Designing a nanobody against glutamine amidotransferase YafJ

The target is glutamine amidotransferase YafJ from Pseudomonadota: MCQLLAMNSSKPAALGFSFAGFAERGGRTDEHRDGWGIAYHSGSGCTLLTDHLAAIDSPLAAQVQQHPVKAKNIVAHIRKATQGRIAPENTHPFARELWGKTWSFAHNGDLKTWRAPANAHYQASGDTDSEQAFCHLLARLRTQFPAGEPARAALRAAIAEVAKDIAAHGTFNFILSDGELLFAHCSTHLHYVIREYPFSVAQLIDCERSIDFRQHNHLDDRIAVIATHPLTQNEDWLAFAPGELKLFAGGTLLPANDAAPQGVYIQISY

The starting nanobody, numbered sequentially along its chain, is: EVQLVESGGGVVQPGGSLRLSCVASRIINSNTAFAWYRQTPGNQRDWLATILLEDYTLYADSVKGRFTVSRDNAKNTVYLQMNSLRPEDTALYYCRDNQYQYWGQGTLVTVSS

The predicted pose of the binder on its target:
């Protein structure tokens, strides 16, 4: 199984500290040696950096850590190929255009025998189930909203429906971003933390590095970090429930579409 | 489909300079990341430099301070300015379009007395 890392932020922010811990899992603290990639959203577009080298052995990954790019949405992936070919066209994240902007996508899981239905709009470049799922998701959105991008609630509902349909066939943990919004869907393992005032000192799990966010952030900065497994040992990471789709914008978790007070009801006790 | 054509290679003495060009067959923009690699016989391609976003650049330690990557989006061209060349810089130089995973055919640089 691969691992995911993503960021949604109120302002352009660097992900270098979290990426440093994540990259250690690409060959030192874990066995994800089969390539890595990172997508940076800027304006309506998205820039991909990929490498077939293990992240721990990648000079490019080292430079990404030392000279981090600032963006509002960043999506990263490290690969552990247990049964697939290591090839450049199969390296996450993937990127495609919809509604005048570039969407990025990264997936952790196995969709087994699922195959994307043919569509006229998006064709996979490689042979992964992940790229097919991304192409299918975008094709469904384009078909459902031919006049253009819908209201946020309708968009979230449509993505949740496609995610549910695909996840019926296997494990479908994913990150999807359009450069403003970040959707995160859990099948097995996904966690998030919100970094905001009051900021604190964080310590990486995978190496002896710490950062004092109090020295690097302004009072109104808000940064959501999403990862398959927690990256720091002294932050309050929250787990997704299986089947859950969460939406982040401006560095915050947006409330569920139906705004049902399920959490409030279950908290109604003495 | 993207085709990439490198040019500007040649023979140069140690301490000399060369400027490599990579012309892309489609319109490029600030969001397209391009990279330069080099390869010696019997070895894997080594990453040298990447340009992404508007003018954000990353360099391998072996070339930092000597090589400069740049681009001219109006000409669909990416450049590698190579200064203070050394004999170990002798290699076949490739550009790569990271979005579509395409490589050029390469241009040979030979640094010798």
């Amino acid at each position: 199984m691969c691992q995911l890392l993503a960021m949604n932020s109120s302002k352009p922010a660097a992900l270098g500290f979290s990426f440093a811990g994540f990259a250690e899992r690409g060959g030192r603290t874990d066995e994800h040696r089969d390539g890595w990639g990172i997508a940076y959203h800027s304006g309506s577009g998205c820039t991909l950096l990929t490498d077939h080298l293990a992240a721990i052995d990648s000079p490019l990954a080292a430079q990404v850590q030392q000279h981090p790019v600032k963006a509002k949405n960043i999506v990263a992936h490290i690969r552990k190929a247990t049964q697939g070919r290591i090839a450049p066209e199969n390296t996450h994240p993937f990127a495609r255009e919809l509604w005048g902007k570039t969407w990025s996508f990264a997936h952790n899981g196995d969709l087994k025998t699922w195959r994307a239905p043919a569509n006229a709009h998006y064709q996979a470049s490689g042979d992964t189930d992940s790229e097919q799922a991304f192409c299918h998701l975008l094709a469904r959105l384009r078909t459902q909203f031919p006049a253009g991008e819908p209201a946020r609630a309708a968009l979230r509902a449509a993505i949740a429906e496609v995610a549910k349909d695909i996840a019926a066939h296997g494990t479908f943990n994913f990150i999807l971003s359009d450069g403003e919004l970040l959707f995160a869907h859990c099948s097995t393992h996904l966690h998030y933390v919100i970094r905001e005032y009051p900021f604190s000192v964080a310590q990486l799990i995978d190496c002896e590095r710490s950062i004092d966010f109090r020295q690097h952030n302004h009072l109104d900065d808000r940064i959501a970090v999403i990862a398959t497994h927690p990256l720091t040992q002294n932050e309050d990471w929250l787990a997704f429930a299986p089947g859950e789709l969460k939406l982040f914008a401006g560095g915050t978790l947006l409330p569920a579409n139906d705004a049902a007070p399920q959490g409030v009801y279950i908290q109604i006790s003495y | 489909e993207v085709q990439l054509v490198e040019s500007g290679g040649g023979v140069v003495q140690p301490g000399g300079s060369l400027r490599l060009s990579c012309v892309a067959s489609r319109i490029i923009n600030s969001n397209t990341a391009f990279a330069w690699y080099r390869q010696t016989p019997g070895n894997q391609r080594d990453w040298l430099a990447t340009i992404l976003l508007e003018d954000y650049t990353l360099y391998a330690d072996s070339v930092k301070g000597r090589f400069t990557v740049s681009r001219d989006n109006a000409k669909n061209t990416v450049y590698l300015q190579m200064n203070s060349l050394r004999p170990e810089d002798t290699a076949l130089y490739y550009c790569r379009d990271n979005q579509y995973q395409y490589w050029g055919q390469g241009t040979l640089v030979t640094v010798s007395s």

All structures and binding effects described here are computed rather than measured.

What does Y59K do in the binder's CDR2 loop? Predicted binding is essentially unchanged. Tyrosine and lysine both just graze target Q63, so this position seems to have little interaction to lose or gain. The starting design remains the incumbent, the best design so far and the basis for the next candidate.

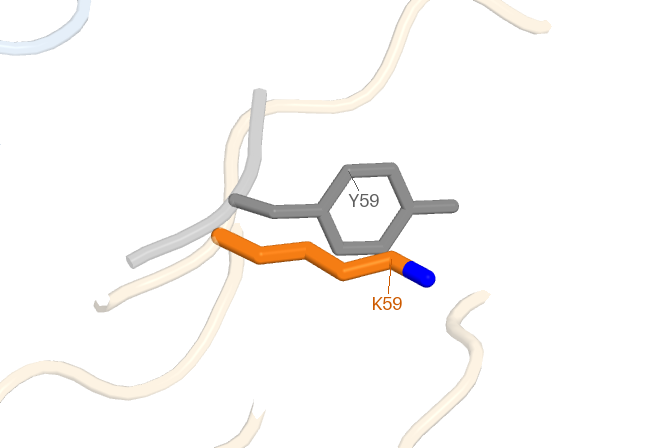
Binder substitution Y59K, with the old side chain gray and the new one orange; target residues are blue in close-ups, but none is near enough to appear here. Here and below, any dashes link polar atoms that lie close in one sampled model; the description keeps to bonds found in a majority of the models.

How does the binder fare with S30K in CDR1 and Y56E in CDR2? It is predicted to bind more weakly. Binder Y56 rests against target V69, whereas E56 hardly reaches it. The faint contact between binder position 30 and target T47 disappears, and binder L52 loses target Y40. A charged glutamate is probably a poor partner for the nonpolar valine, although either substitution could be responsible. Neither is kept.

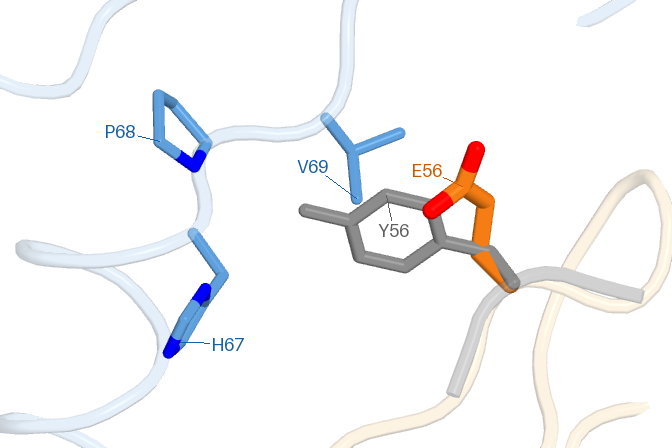
Binder substitution Y56E beside target H67, P68 and V69.

What happens when Q101N shortens a side chain in the binder's CDR3? Predicted affinity increases. Asparagine keeps the amide group of glutamine with one methylene fewer, and both lie against target P88, so the contacts do not explain the gain. This candidate becomes the incumbent.

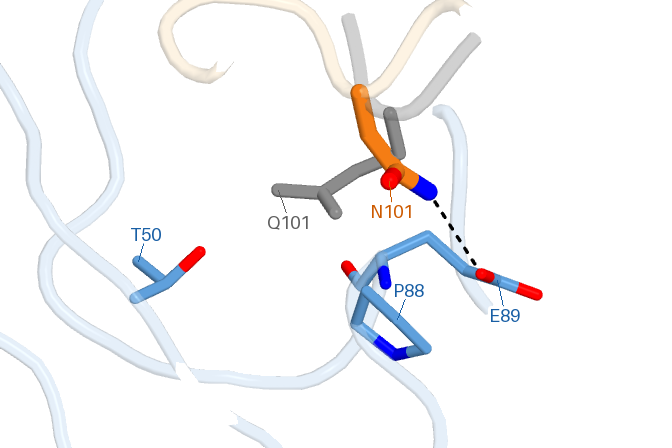
Binder substitution Q101N with target T50, P88 and E89.

What is the effect of A33M in the binder's CDR1? Predicted binding is far weaker. The small alanine sits in light contact with target strand residues T47, L48 and L49. With methionine, the binder can no longer be placed reliably on the target. A likely reason is that the longer side chain has no room against the strand. A33 stays.

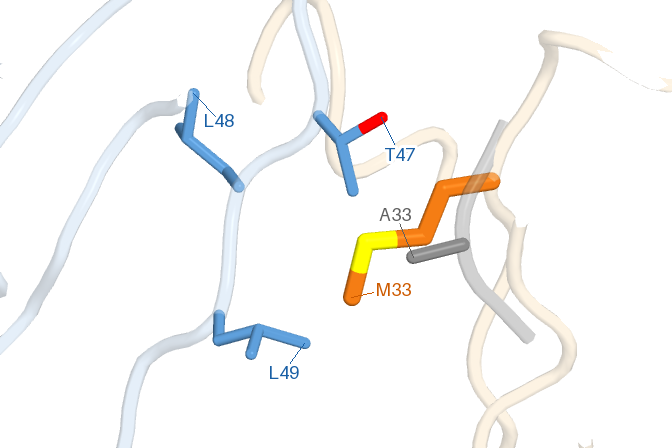
Binder substitution A33M next to target T47, L48 and L49.

What about A33Y, combined with L58S in the binder's CDR2? The modelled interface deteriorates sharply, and again no trustworthy arrangement of the complex emerges. Tyrosine may crowd the target strand, as methionine seems to, while serine removes most of the side chain that binder L58 lays against target Q63. The two effects cannot be separated, and both substitutions are dropped.

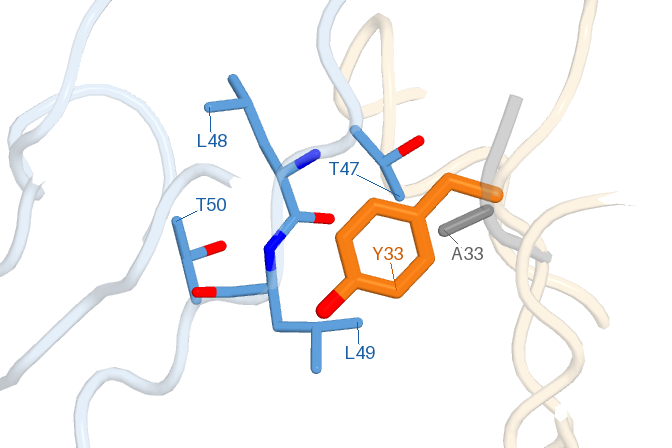
Binder substitution A33Y, laid onto the earlier design's pose, with target T47, L48, L49 and T50.

How do T32D in CDR1 and Y56I in CDR2 affect the binder? This candidate is predicted to bind more tightly. Binder position 32 makes no consistent contact with the target as either threonine or aspartate. At binder position 56, isoleucine takes over the tyrosine's contact with target V69. A compact, branched hydrocarbon is a plausible match for valine, but the contact partners are unchanged and neither substitution is tested alone, so the source of the gain is uncertain. Both join N101 in the incumbent.

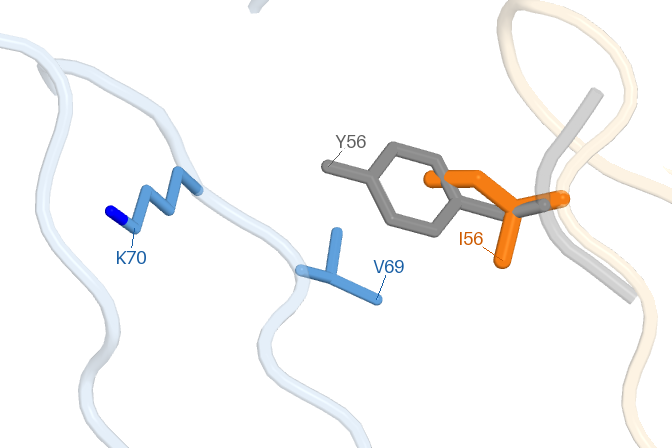
Binder substitution Y56I near target V69 and K70.

What follows from pairing L53S in the binder's CDR2 with N101Y in its CDR3? Predicted affinity decreases greatly. In the incumbent, binder L53 leans on target T47, while binder N101 touches target P88 and hydrogen-bonds to target E89. The serine loses that strand contact, the tyrosine lies against target L48 instead, and the whole binder shifts.

In the new position, binder Y37 hydrogen-bonds to the backbone of target T50, binder Q44 meets target H52, and the backbones of binder N98 and target L48 form a hydrogen bond. However, binder N31 loses its contact with target G45 and its backbone hydrogen bond to target T47, and binder L52 leaves target Y40. The new contacts apparently do not make up for the old ones, and the incumbent stands.

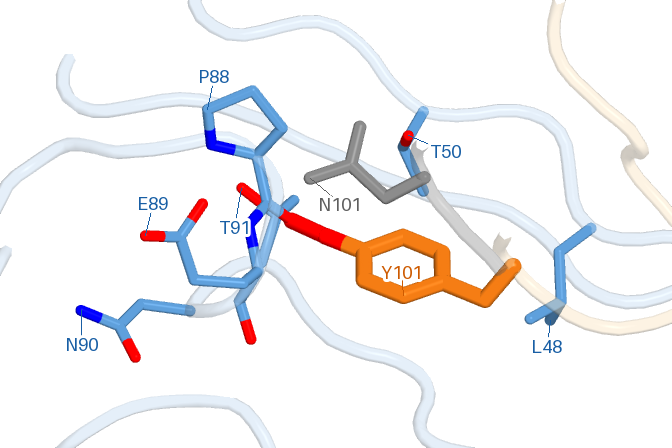
Binder substitution N101Y among target residues including L48, T50, P88 and E89.

What if the binder's CDR3 takes R96Y and N101S together? Predicted binding stays about the same. Binder R96 hydrogen-bonds to both the backbone and the side chain of target T50, whereas tyrosine only skims target T50 and P88. Binder S101 sits against target E89 without the asparagine's hydrogen bond. The contacts do not show why losing these bonds costs so little, though exposed polar groups can often bond to water instead. The incumbent keeps R96 and N101.

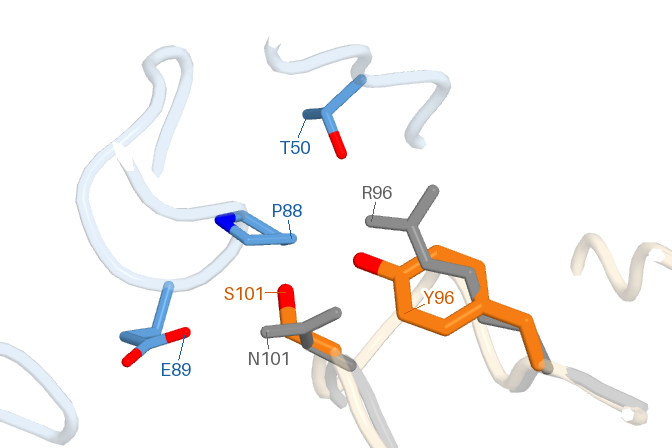
Binder substitutions R96Y and N101S with target T50, P88 and E89.

How does the binder respond to N98F in CDR3? The modelled interface improves. Asparagine only brushes target L48 and L49, while phenylalanine settles against both and also reaches target L60 on a helix. These leucines offer a nonpolar surface, and covering it with an aromatic ring probably pays better than placing a polar amide nearby. As the only substitution in this candidate, N98F earns the credit and is carried forward.

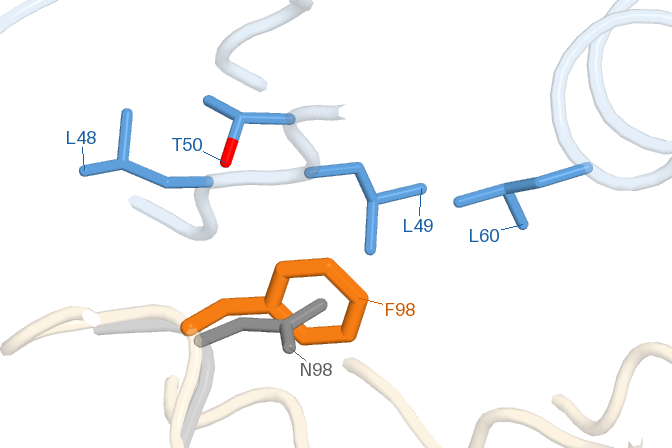
Binder substitution N98F with target L48, L49, T50 and L60.

What comes of I56F and L58V in the binder's CDR2? Predicted binding is weaker. Binder position 56 still contacts target H67 and V69, and binder position 58 still contacts target Q63 and H67, so the partners alone do not explain the loss. Shape may matter, since phenylalanine is larger and flatter than isoleucine and valine is shorter than leucine. The incumbent retains I56 and L58.

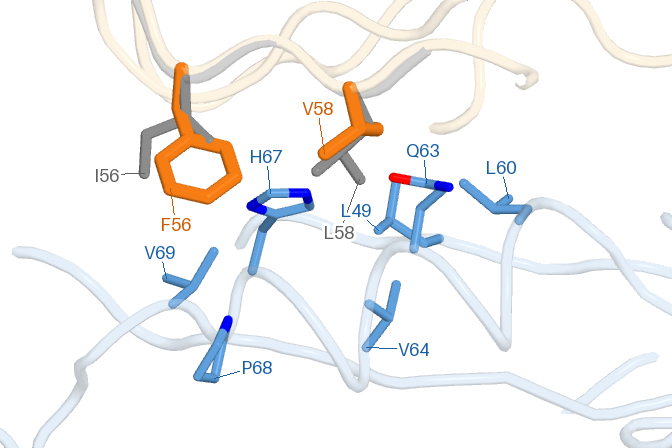
Binder substitutions I56F and L58V with target residues including Q63, H67 and V69.

Where do N31D in CDR1 and L52S in CDR2 leave the binder? It is predicted to bind far more weakly, and its placement on the target becomes uncertain. In the incumbent, binder N31 hydrogen-bonds to the backbone of target S42, lies against target G45 and makes a backbone hydrogen bond to target T47. Binder L52 covers target Y40 and T47. Aspartate replaces a hydrogen-bond donor with a negative charge, and serine gives up the leucine's nonpolar bulk. Either could undermine this part of the interface, and both are discarded.

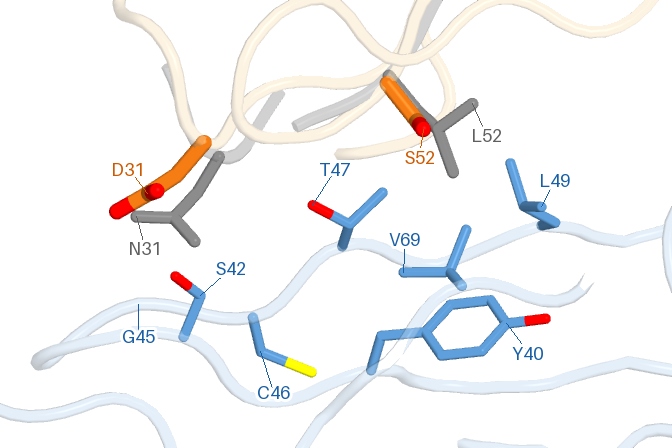
Binder substitutions N31D and L52S with target residues including Y40, S42, G45 and T47.

What do the neighbouring substitutions L58Y and Y59R do to the binder? Predicted affinity holds roughly steady. Binder L58 contacts target Q63 and H67, while the larger tyrosine spreads over target helix residues L60, Q63 and V64 and hydrogen-bonds to the backbone of target H67. Binder R59, like the tyrosine it replaces, scarcely meets target Q63. The broader contact brings no clear benefit, for reasons that are not evident, so the incumbent is unchanged.

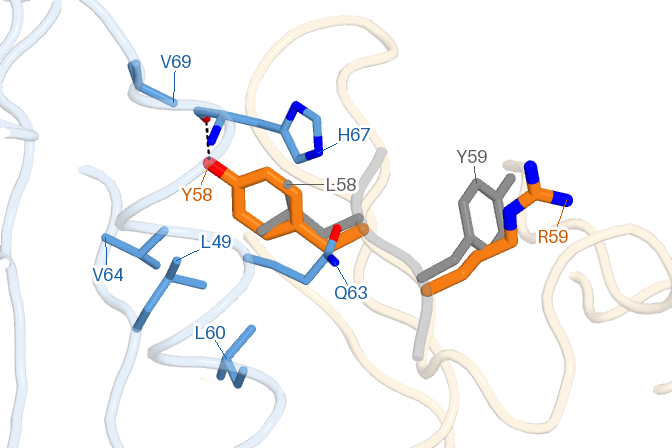
Binder substitutions L58Y and Y59R with target residues including L60, Q63, V64 and H67.

How does N31S alone play out in the binder's CDR1? The candidate is predicted to bind about as tightly as the incumbent. Serine loses the hydrogen bond to the backbone of target S42, but preserves the contact with target G45 and the backbone hydrogen bond to target T47. This suggests that the bond to S42 is dispensable. With no gain, N31 is retained.

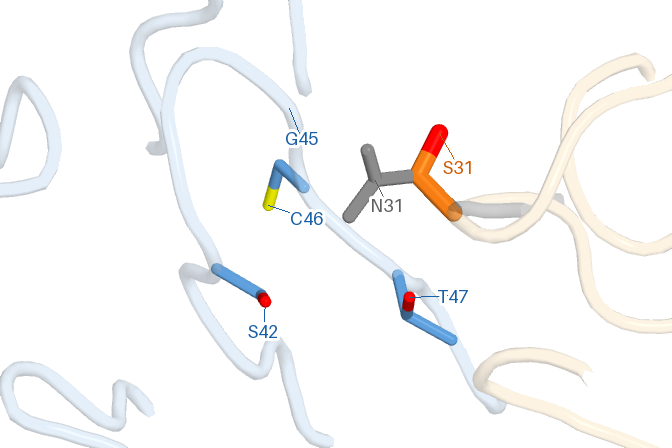
Binder substitution N31S beside target S42, G45, C46 and T47.

What is the result of Y59Q in the binder's CDR2? The modelled interface is comparable to the incumbent's. Glutamine has only a glancing contact with target Q63, as do tyrosine, lysine and arginine at this position. Such tolerance fits a residue at the fringe of the interface. The substitution is not adopted.

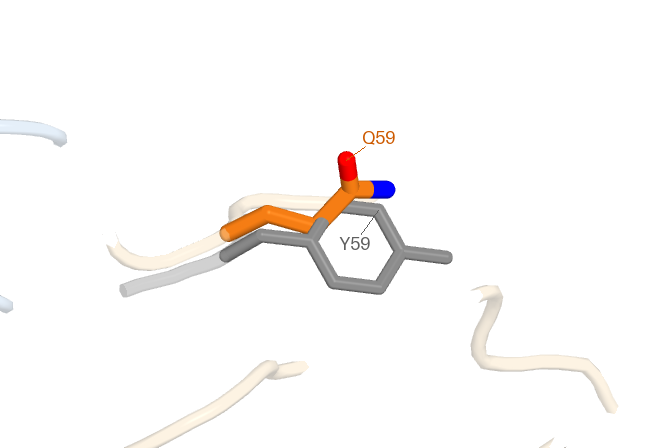
Binder substitution Y59Q, with no target residue near enough to be drawn.

What happens when F98Y adds a hydroxyl to the ring at binder position 98? Predicted binding is much the same. Tyrosine stays against target L48 and L49 but loses target L60, while binder framework residue K64 gains a hydrogen bond to target Q63. These changes may offset each other, or covering the two strand leucines may be what matters most. F98 remains in the incumbent.

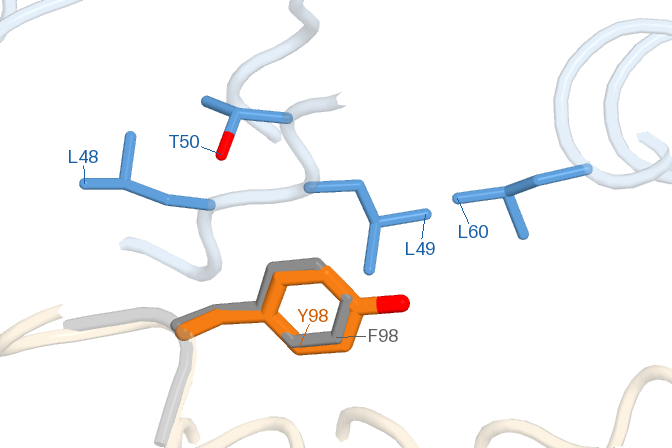
Binder substitution F98Y with target L48, L49, T50 and L60.

How does a binder carrying N31T in CDR1 compare? Predicted affinity is about level with the incumbent's. Like serine, threonine keeps the contact with target G45 and the backbone hydrogen bond to target T47 while giving up the bond to target S42. A bond made through the backbone needs no particular side chain, which may explain why all three small, neutral residues serve. The incumbent keeps N31.

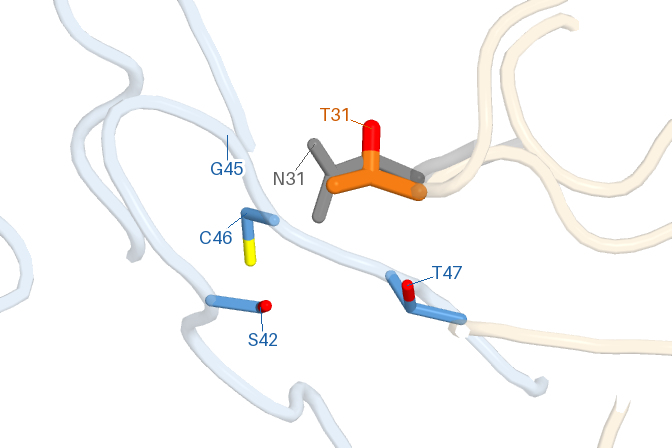
Binder substitution N31T beside target S42, G45, C46 and T47.

The best design overall carries T32D, Y56I, N98F and Q101N. It is predicted to bind far more tightly than the starting nanobody, and its interface is modelled with confidence.

Its sequence is: EVQLVESGGGVVQPGGSLRLSCVASRIINSNDAFAWYRQTPGNQRDWLATILLEDITLYADSVKGRFTVSRDNAKNTVYLQMNSLRPEDTALYYCRDFQYNYWGQGTLVTVSS

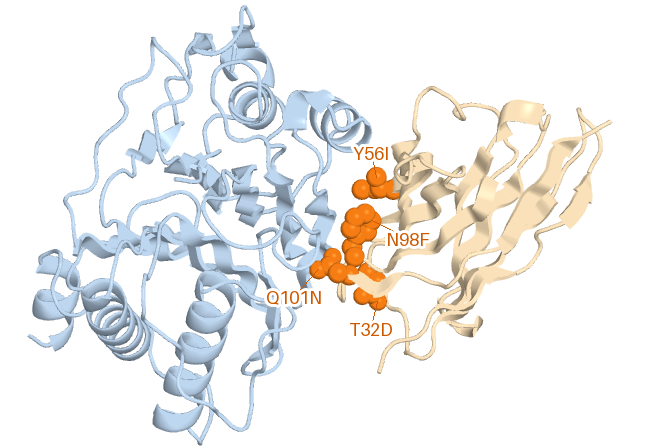
The whole final complex, with the target pale blue, the binder pale orange and the side chains that differ from the start as orange spheres.

The predictions favor a binder that lies close along the target strand from G45 to T50 and covers the nonpolar surfaces around it. The clearest preference is for an aromatic ring, phenylalanine or tyrosine, at binder position 98 against target L48 and L49. Binder L52 and L53 cover target T47, with L52 also reaching target Y40. Binder I56 and L58 meet target Q63, H67 and V69 between them, and fare better than a phenylalanine and valine pair. Binder framework residue W47 rests on target P59, L60 and Q63, though no candidate tests it.

Among the binder's polar positions, the predictions favor asparagine over glutamine at 101, beside target P88 and E89, and accept asparagine, serine or threonine at 31, with its backbone hydrogen bond to target T47. Binder R96 hydrogen-bonds to target T50 but appears replaceable, at least by tyrosine alongside N101S. Binder position 59 accepts every residue tried.

Above all, the predictions argue against bulk at binder position 33, where alanine fits against the strand. They also suggest caution with serine in place of the binder's leucines at 52, 53 and 58, acidic residues at 31 and 56, and tyrosine at 101, although each of these is tested only alongside another substitution.